The surface covered by this antibody Fv lay on an FeS cluster biogenesis domain-containing protein from Paenibacillaceae. It comprised a strand bearing an exposed isoleucine, an acidic stretch leading into a proline-containing loop, and the side of a neighbouring helix.

Target sequence: MRITFKTAAVEALKPYLEDGKGILKLVYDTEGCGCVVNGVSALHIVGQASPGDVIGEGDPFPFLYEERYEVFFEPELKLDYNPARQAFILASDSQIYSHDLRFFPQGTATF

Starting Fv: VH: QVQLVQSGAEVKKPGASVKVSCKAFGYNYLFHFIHWVRQAPGQGLEWVGWIYPQIGATNYAQKFQGRVTMTRDTSISTAYMELSRLRSDDTAVYYCARGVFFYNALDIWGQGTMVTVSS VL: DIQMTQSPSSVSASVGDRVTIACRASESVGNYLNWYQQRPGKAPQLLIYAASTLASGVPSRFSGSGSGTDFTLTINSLQPEDFATYYCQQYDFMRYTFGGGTKLEIK

Predicted starting complex, target first:
Amino acid sequence: MRITFKTAAVEALKPYLEDGKGILKLVYDTEGCGCVVNGVSALHIVGQASPGDVIGEGDPFPFLYEERYEVFFEPELKLDYNPARQAFILASDSQIYSHDLRFFPQGTATF
Amino acid sequence: QVQLVQSGAEVKKPGASVKVSCKAFGYNYLFHFIHWVRQAPGQGLEWVGWIYPQIGATNYAQKFQGRVTMTRDTSISTAYMELSRLRSDDTAVYYCARGVFFYNALDIWGQGTMVTVSS
Amino acid sequence: DIQMTQSPSSVSASVGDRVTIACRASESVGNYLNWYQQRPGKAPQLLIYAASTLASGVPSRFSGSGSGTDFTLTINSLQPEDFATYYCQQYDFMRYTFGGGTKLEIK
């Protein structure tokens, strides 16, 4: 899975990722609906990978995602950020996944 | 002090394999890539690949696909590069380097390991 | 694969000179270009990252510029310790490429 991060998204994420502060993870959350096909995408900042995570090909930086949920995403995605709405936008060339992608900046864990 | 310390020089015959180690000190080993970069005598730098130690994920330059294997032992903060089916043009200094997650720069380098392939 | 071309391959200069080294990418790399210094017999050291940002402890006589395909490293008022080989390096979707290097020699 590839994500191209647009400049606005890079600037919005930079405070959480620079200097090894955390790792970006694309999450497919099924807990709210109890059903896999109706899951909701979100962005998390995590301290480490979990079992089942794989590294996605990000430009300019890598990200984590759960391999089991890769089937719910197209192979090439773009992440943008609207500063006026303070909202991330996840899309491909063919569709918009979210106009207001949930963002969870807490989660850097030290063990 | 943040540093990477590599294993000592190796002399090998053509067709053999070599395994070089790279031990990390002074930083959180799990949050950074370890890259391998080689330099033949009198030549430039050549990227071999990286490993992400936390999950063992790897990415190899196409030239080395099928001959290189990168592994790690997270309990001792050590990365390994194994190069098989050695030939004389694999004679080089092999460096490990820490990759910074956000800027993709190689900010800390090991001292290098000379691998000589000769009959 | 992105090709990286450095020029010149070598340059002779004197202490106090201003030297400019060029790096060209075959495709745009944005500002994801880094520079390394390698003194003879030593490991490379990070000099500049993100095209223009000096790494920690790097003297201000070094500067980087450029974006897209064309990048330069400039050394103002050359010092004896600056006689080394310089490499540019790009990043594209987690794959890395170095330029061929530029050897800076004392005249």
């Amino acid at each position: 899975m590839r994500i191209t991060f647009k400049t606005a998204a890079v600037e919005a994420l930079k405070p959480y990722l620079e200097d090894g502060k955390g790792i970006l993870k694309l999450v497919y959350d099924t807990e709210g609906c109890g059903c896999v096909v109706n899951g909701v995408s979100a962005l998390h900042i995590v301290g480490q990978a979990s079992p089942g995570d794989v590294i996605g090909e990000g430009d300019p930086f890598p990200f984590l995602y759960e391999e089991r949920y890769e089937v719910f995403f197209e192979p090439e995605l773009k992440l943008d950020y609207n500063p006026a709405r303070q909202a991330f936008i996840l899309a491909s060339d063919s569709q918009i996944y979210s106009h207001d992608l949930r963002f969870f900046p807490q989660g850097t864990a030290t063990f | 002090q943040v540093q990477l310390v590599q294993s000592g020089a190796e002399v090998k015959k053509p067709g053999a394999s070599v395994k070089v180690s790279c031990k990390a000190f002074g930083y959180n080993y799990l949050f950074h890539f370890i890259h391998w970069v080689r330099q033949a005598p009198g030549q430039g730098l050549e990227w071999v690949g990286w490993i992400y130690p936390q999950i063992g994920a790897t990415n190899y330059a196409q030239k080395f696909q099928g001959r290189v294997t990168m592994t790690r032992d997270t309990s001792i903060s050590t990365a390994y590069m194994e190069l098989s089916r050695l030939r004389s043009d694999d004679t080089a200094v092999y460096y490990c380097a820490r990759g910074v997650f956000f800027y993709n720069a190689l900010d800390i380098w090991g001292q290098g390991t000379m691998v000589t392939v000769s009959s | 694969d992105i090709q990286m071309t450095q020029s010149p391959s070598s340059v002779s200069a004197s202490v106090g000179d201003r030297v400019t080294i060029a790096c060209r990418a075959s495709e745009s790399v944005g500002n994801y270009l880094n520079w390394y210094q390698q003194r003879p017999g030593k490991a490379p050291q990070l000099l500049i990252y993100a095209a223009s940002t000096l790494a920690s402890g790097v003297p201000s006589r070094f500067s980087g510029s450029g974006s897209g395909t064309d990048f330069t490293l400039t050394i103002n008022s050359l010092q004896p310790e600056d006689f080394a080989t310089y490499y540019c390096q790009q990043y594209d979707f987690m794959r890395y490429t170095f330029g061929g290097g530029t050897k800076l020699e004392i005249k």

All structures were computed, and each effect on binding reflected how a structure prediction model judged the interface, not a measurement. Residues were numbered sequentially along each chain, without an antibody numbering scheme. Each candidate was made from the current lead, initially the starting Fv, and compared with it.

## Candidate 1: heavy-chain W50H

Heavy-chain Trp50, in CDR-H2, rested against target Ile55. The predicted interface for W50H was far worse than that of the current lead, and the mutation was dropped. No reliable pose emerged, so the histidine's contacts were unknown. Its smaller, more polar ring probably covered the hydrophobic isoleucine less well than the indole had.

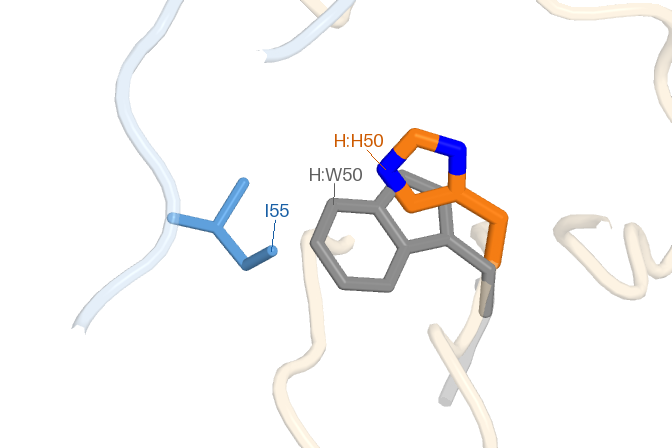
Heavy-chain W50H beside target Ile55, with the old side chain in gray, the new one in orange and the target in blue. Throughout, dashed lines are the polar contacts of just the one model drawn; a bond that most other predictions lack is treated as absent in the text.

## Candidate 2: light-chain Y32N and Y91H

Light-chain Tyr32 (CDR-L1) and Tyr91 (CDR-L3) both lay against target Pro60, and Tyr91 also hydrogen-bonded to the backbone of target Gly58. With Y32N and Y91H in place, the target was predicted to be engaged better, and this candidate became the current lead. Asn32 formed a hydrogen bond to target Asp59, while His91 only grazed Pro60. A small amide may have suited this acidic edge, although the two mutations' contributions could not be separated.

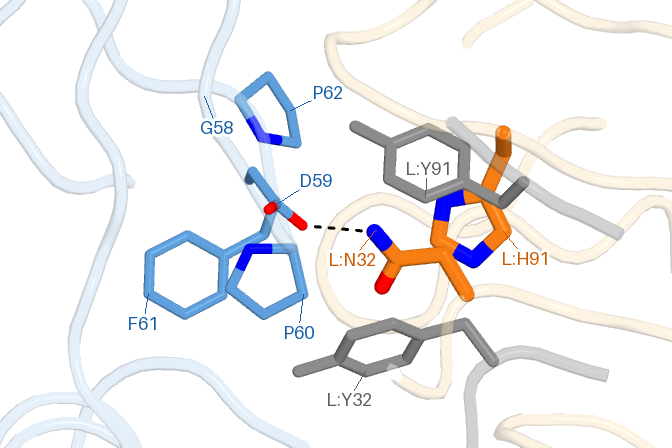
Light-chain Y32N and Y91H with target Gly58 through Pro62.

## Candidate 3: heavy-chain I55G and light-chain N32R

Heavy-chain Ile55 (CDR-H2) contacted target Val54 and Ile55, while light-chain Asn32 hydrogen-bonded to target Asp59. For predicted binding, I55G with N32R was strongly detrimental, and neither was kept. The Fv could not be placed with confidence. Glycine removed a hydrophobic side chain and arginine added length and charge, so either could have been responsible.

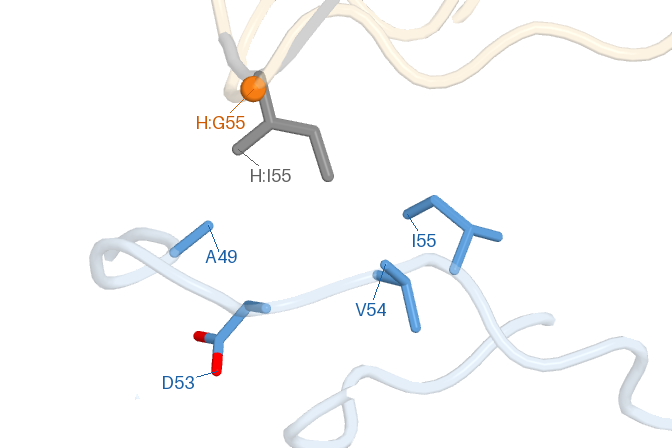
Heavy-chain I55G, laid onto the earlier design's pose, near target Ala49, Asp53, Val54 and Ile55.

## Candidate 4: heavy-chain Y103I

Heavy-chain Tyr103 (CDR-H3) made only glancing contact with target Lys14 and Glu18. The modelled interface for Y103I was better than that of the current lead, and the mutation was carried forward. Ile103 had no consistent contact with the target, so the contacts did not explain the gain.

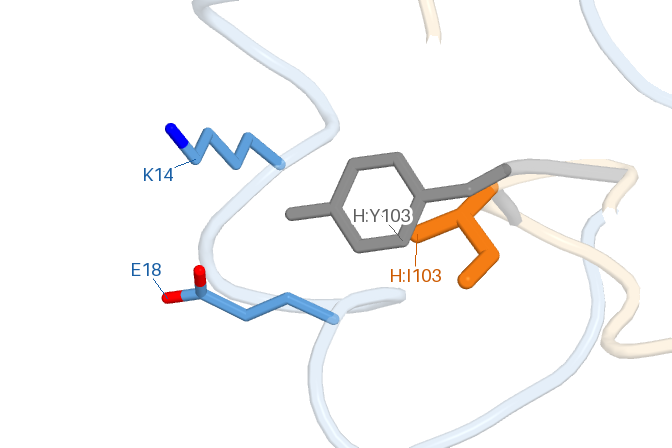
Heavy-chain Y103I with target Lys14 and Glu18.

## Candidate 5: heavy-chain F102M and light-chain F93W

Heavy-chain Phe102 (CDR-H3) sat among target Lys14, Leu17, Glu18 and Phe61, and light-chain Phe93 (CDR-L3) lay across target Arg2, Glu57, Gly58 and Asp59. With F102M and F93W, computed engagement was far worse, and the current lead was retained.

Met102 reached only Leu17 and Phe61, whereas Trp93 kept its predecessor's partners and added target Ile3. Elsewhere in the light chain, Met94 gained contact with target Ile55, and Asn32 lost contact with target Pro60. Reduced packing along the helix was a plausible cause, but this pair alone could not establish it.

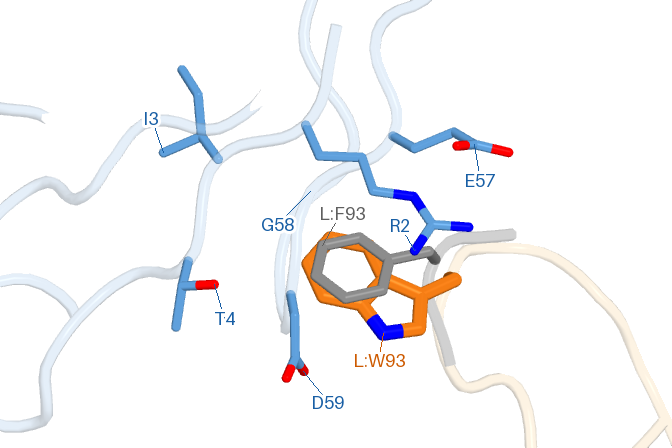
Light-chain F93W with target Arg2 through Thr4 and Glu57 through Asp59.

## Candidate 6: heavy-chain W50K and light-chain F93K

Lysines replaced heavy-chain Trp50, which covered target Ile55, and light-chain Phe93, which spanned target Arg2 and Glu57 through Asp59. The pair was predicted to be highly detrimental to binding and was discarded. No dependable pose was obtained. A charge beside the target's isoleucine was probably unfavorable, and Lys93 might have been repelled by Arg2 despite the nearby acids, but neither effect was isolated.

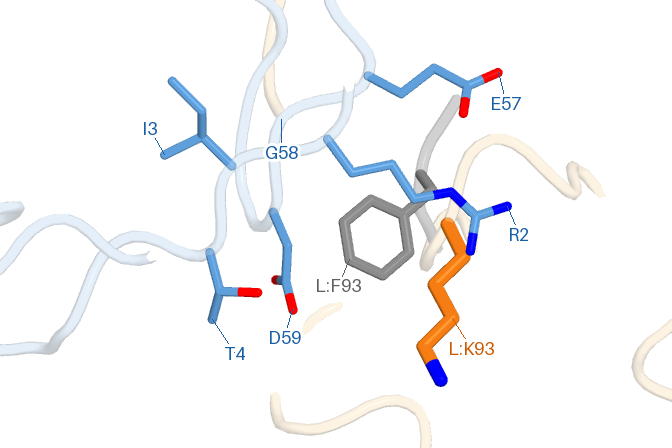
Light-chain F93K, superimposed on the earlier design's pose, near target Arg2, Glu57 and Asp59.

## Candidate 7: heavy-chain F101W and F102V

In CDR-H3, heavy-chain Phe101 touched target Ile23 and Pro62, while its neighbour Phe102 bridged the target's helix and Phe61. The computed interface for F101W with F102V was worse than that of the current lead, which stayed in place. Trp101 additionally reached target Ile55 and Leu64, but Val102 retained only target Leu17 and Phe61, and light-chain Phe93 lost target Gly58. The short valine may have given up more than the larger ring supplied.

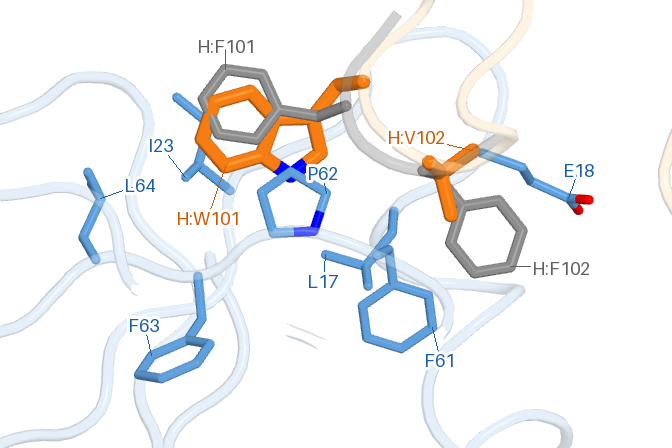
Heavy-chain F101W and F102V with target Leu17, Glu18, Ile23 and Phe61 through Leu64.

## Candidate 8: light-chain F93H

Light-chain Phe93 rested on target Arg2 and Glu57 through Asp59. With F93H, the target was predicted to be engaged about as well as by the current lead, so phenylalanine remained. His93 stayed against Arg2 and hydrogen-bonded to both Arg2 and Glu57. Heavy-chain Phe31 picked up target Gly20, Gly22 and Ile23, while light-chain Asn32 lost target Pro60. On this charged patch, polar bonds appeared to offset the lost packing.

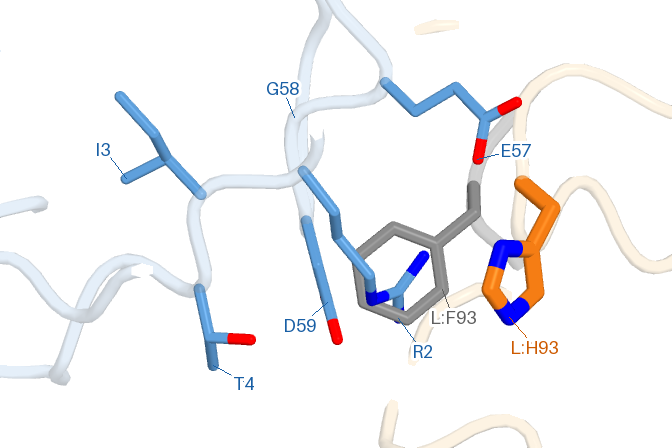
Light-chain F93H beside target Arg2, Glu57, Gly58 and Asp59.

## Candidate 9: light-chain N32F

Light-chain Asn32 hydrogen-bonded to target Asp59 and touched Pro60. For modelled binding, N32F was detrimental, and it was not adopted. Phe32 still met Pro60 but could not form the hydrogen bond, which suggested that a small polar group suited the site better. New hydrogen bonds from heavy-chain Asn59 to target Glu57 and from light-chain His91 to the target's Pro60 backbone apparently did not compensate.

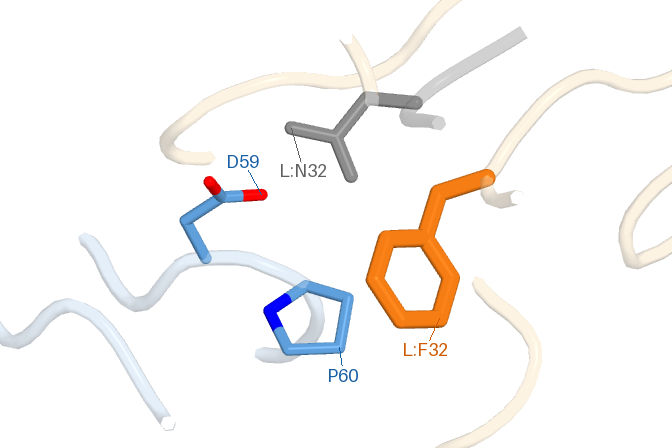
Light-chain N32F with target Asp59 and Pro60.

## Candidate 10: heavy-chain F102M

Heavy-chain Phe102, in contact with target Lys14, Leu17, Glu18 and Phe61, was here mutated alone. The predicted interface for F102M fell far below that of the current lead, and phenylalanine was kept. Met102 touched only Leu17 and Glu18. Contacts also disappeared between heavy-chain Phe33 and target Ile55, light-chain Asn32 and target Pro60, and light-chain Phe93 and target Gly58. The rigid aromatic ring probably helped seat the whole Fv in a way that neither methionine nor valine matched. Its loss could have sufficed to explain candidate 5.

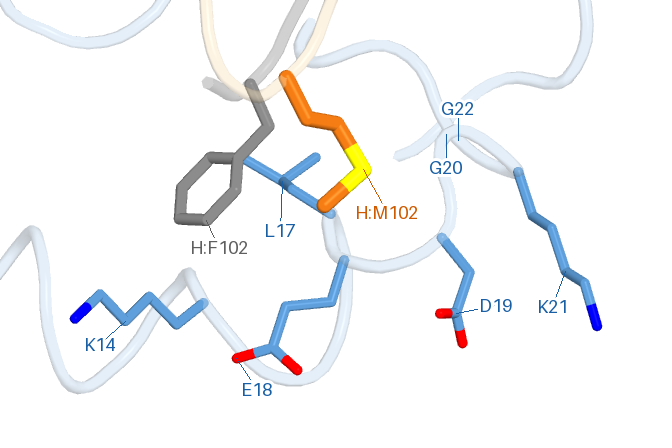
Heavy-chain F102M with target Lys14 and Leu17 through Gly22.

## Candidate 11: light-chain N32R

Arginine replaced light-chain Asn32, the partner of target Asp59 and Pro60. With N32R alone, modelled engagement was worse, leaving the current lead unchanged. Arg32 formed a salt bridge with Asp59, but the pose shifted. Heavy-chain Phe31 moved from target Gly47 to Glu18 and Asp19, heavy-chain Asn28 hydrogen-bonded to the Asp19 backbone, and heavy-chain Phe33 and Trp50 both left target Ile55. Accommodating the long side chain seemed to cost more in hydrophobic packing than the charge pair returned.

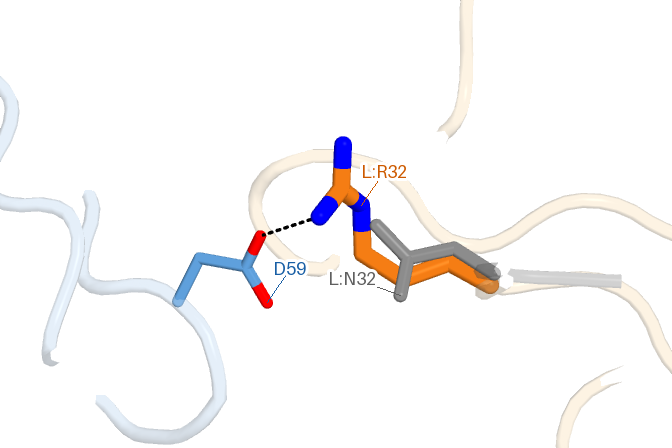
Light-chain N32R beside target Asp59, with the old binder laid onto the new pose.

## Candidate 12: heavy-chain N104V

Heavy-chain Asn104 (CDR-H3) hydrogen-bonded to the backbone of target Pro60. As far as predicted binding went, N104V was roughly neutral, and it was not carried forward. Val104 instead leaned on target Phe61, apparently exchanging a polar contact for a nonpolar one of similar value.

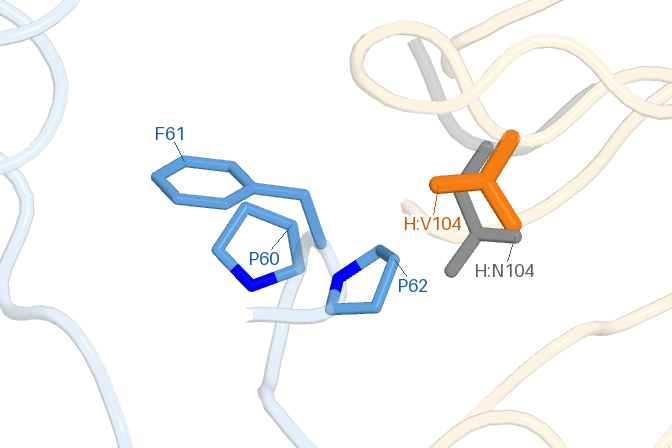
Heavy-chain N104V with target Pro60, Phe61 and Pro62.

## Candidate 13: heavy-chain I55H

Heavy-chain Ile55 sat against target Val54 and Ile55. The computed interface for I55H was much poorer than that of the current lead, and the mutation was rejected. The pose was too uncertain for contacts to be assigned. The result suggested a need for a nonpolar side chain on this strand, consistent with the glycine-containing candidate 3.

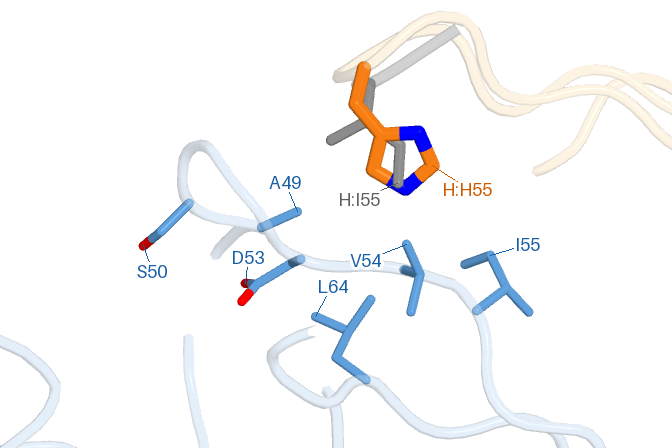
Heavy-chain I55H, overlaid on the earlier design's pose, near target Ala49, Val54, Ile55 and Leu64.

## Candidate 14: heavy-chain F101H

Heavy-chain Phe101 lay against target Ile23 and Pro62. With F101H, expected engagement was about equal to that of the current lead, which was retained. His101 preserved both contacts and added a hydrogen bond to the backbone of target Gly22. A polar ring thus seemed tolerated, with the new bond perhaps only repaying the cost of burying it.

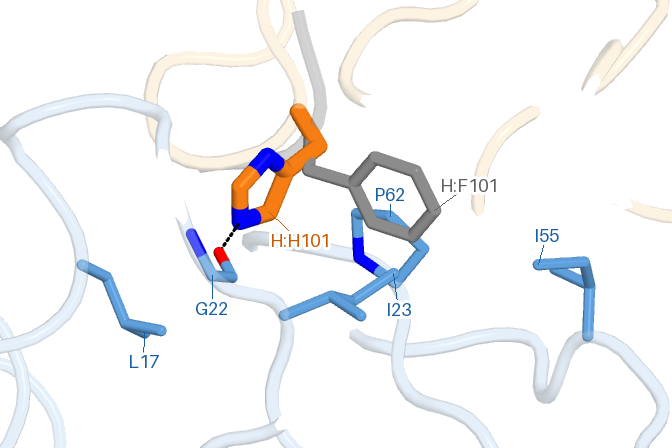
Heavy-chain F101H with target Gly22, Ile23 and Pro62.

## Candidate 15: heavy-chain F101W

Tryptophan replaced heavy-chain Phe101 at its contact with target Ile23 and Pro62, this time with heavy-chain Phe102 intact. F101W was predicted to benefit binding, and the candidate became the current lead. Trp101 kept both partners and extended to target Ile55, Phe63 and Leu64, while light-chain His91 gained a hydrogen bond to the backbone of target Pro60. The indole probably filled this hydrophobic surface more completely, and the result implicated F102V in the decline of candidate 7.

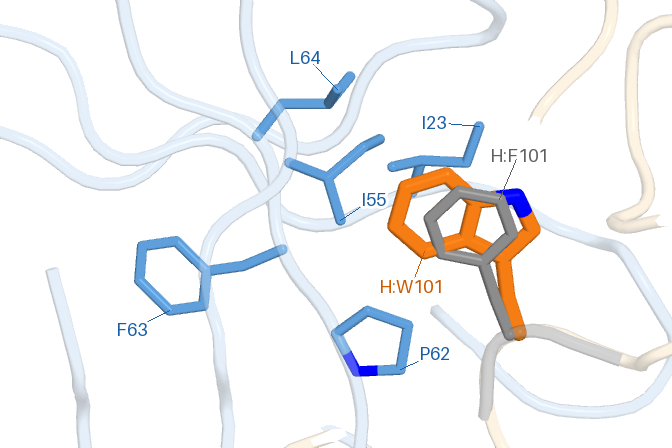
Heavy-chain F101W with target Ile23, Ile55 and Pro62 through Leu64.

## Final design and target preferences

Candidate 15 was the best design overall, with predicted binding far better than that of the starting Fv. It carried heavy-chain F101W and Y103I together with light-chain Y32N and Y91H.

Final Fv: VH: QVQLVQSGAEVKKPGASVKVSCKAFGYNYLFHFIHWVRQAPGQGLEWVGWIYPQIGATNYAQKFQGRVTMTRDTSISTAYMELSRLRSDDTAVYYCARGVWFINALDIWGQGTMVTVSS VL: DIQMTQSPSSVSASVGDRVTIACRASESVGNNLNWYQQRPGKAPQLLIYAASTLASGVPSRFSGSGSGTDFTLTINSLQPEDFATYYCQQHDFMRYTFGGGTKLEIK

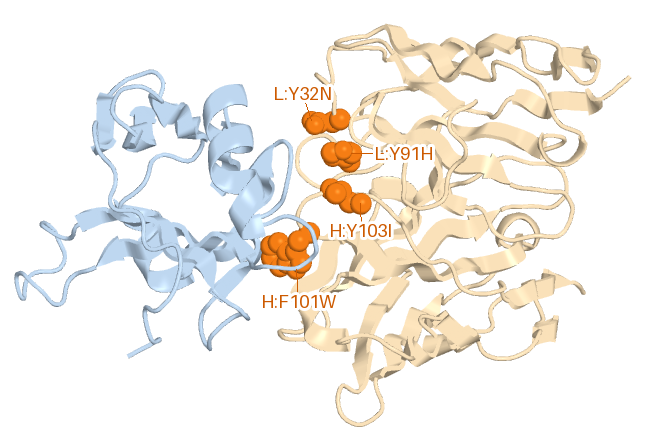
The whole final complex, with the target in pale blue, the binder in pale orange and the side chains differing from the start as orange spheres.

The predictions favored a hydrophobic heavy-chain core. Trp50 and Ile55, alongside Phe33 and Tyr52, surrounded the target's Ile55. Heavy-chain Trp101 covered the patch around target Ile23 and Pro62, and heavy-chain Phe102 linked the target's helix to its Phe61. Isoleucine was preferred to tyrosine at heavy-chain position 103, for reasons the contacts left open.

At the polar edge, the predictions favored a small, neutral hydrogen-bond donor facing target Asp59, supplied by light-chain Asn32 in company with His91. There was latitude for phenylalanine or histidine at light-chain position 93, and for asparagine or valine at heavy-chain position 104. They disfavored polar or charged replacements at heavy-chain position 50, loss of the hydrophobic side chain at heavy-chain position 55, removal of the ring at heavy-chain position 102, and bulky residues at light-chain position 32, even one offering a salt bridge.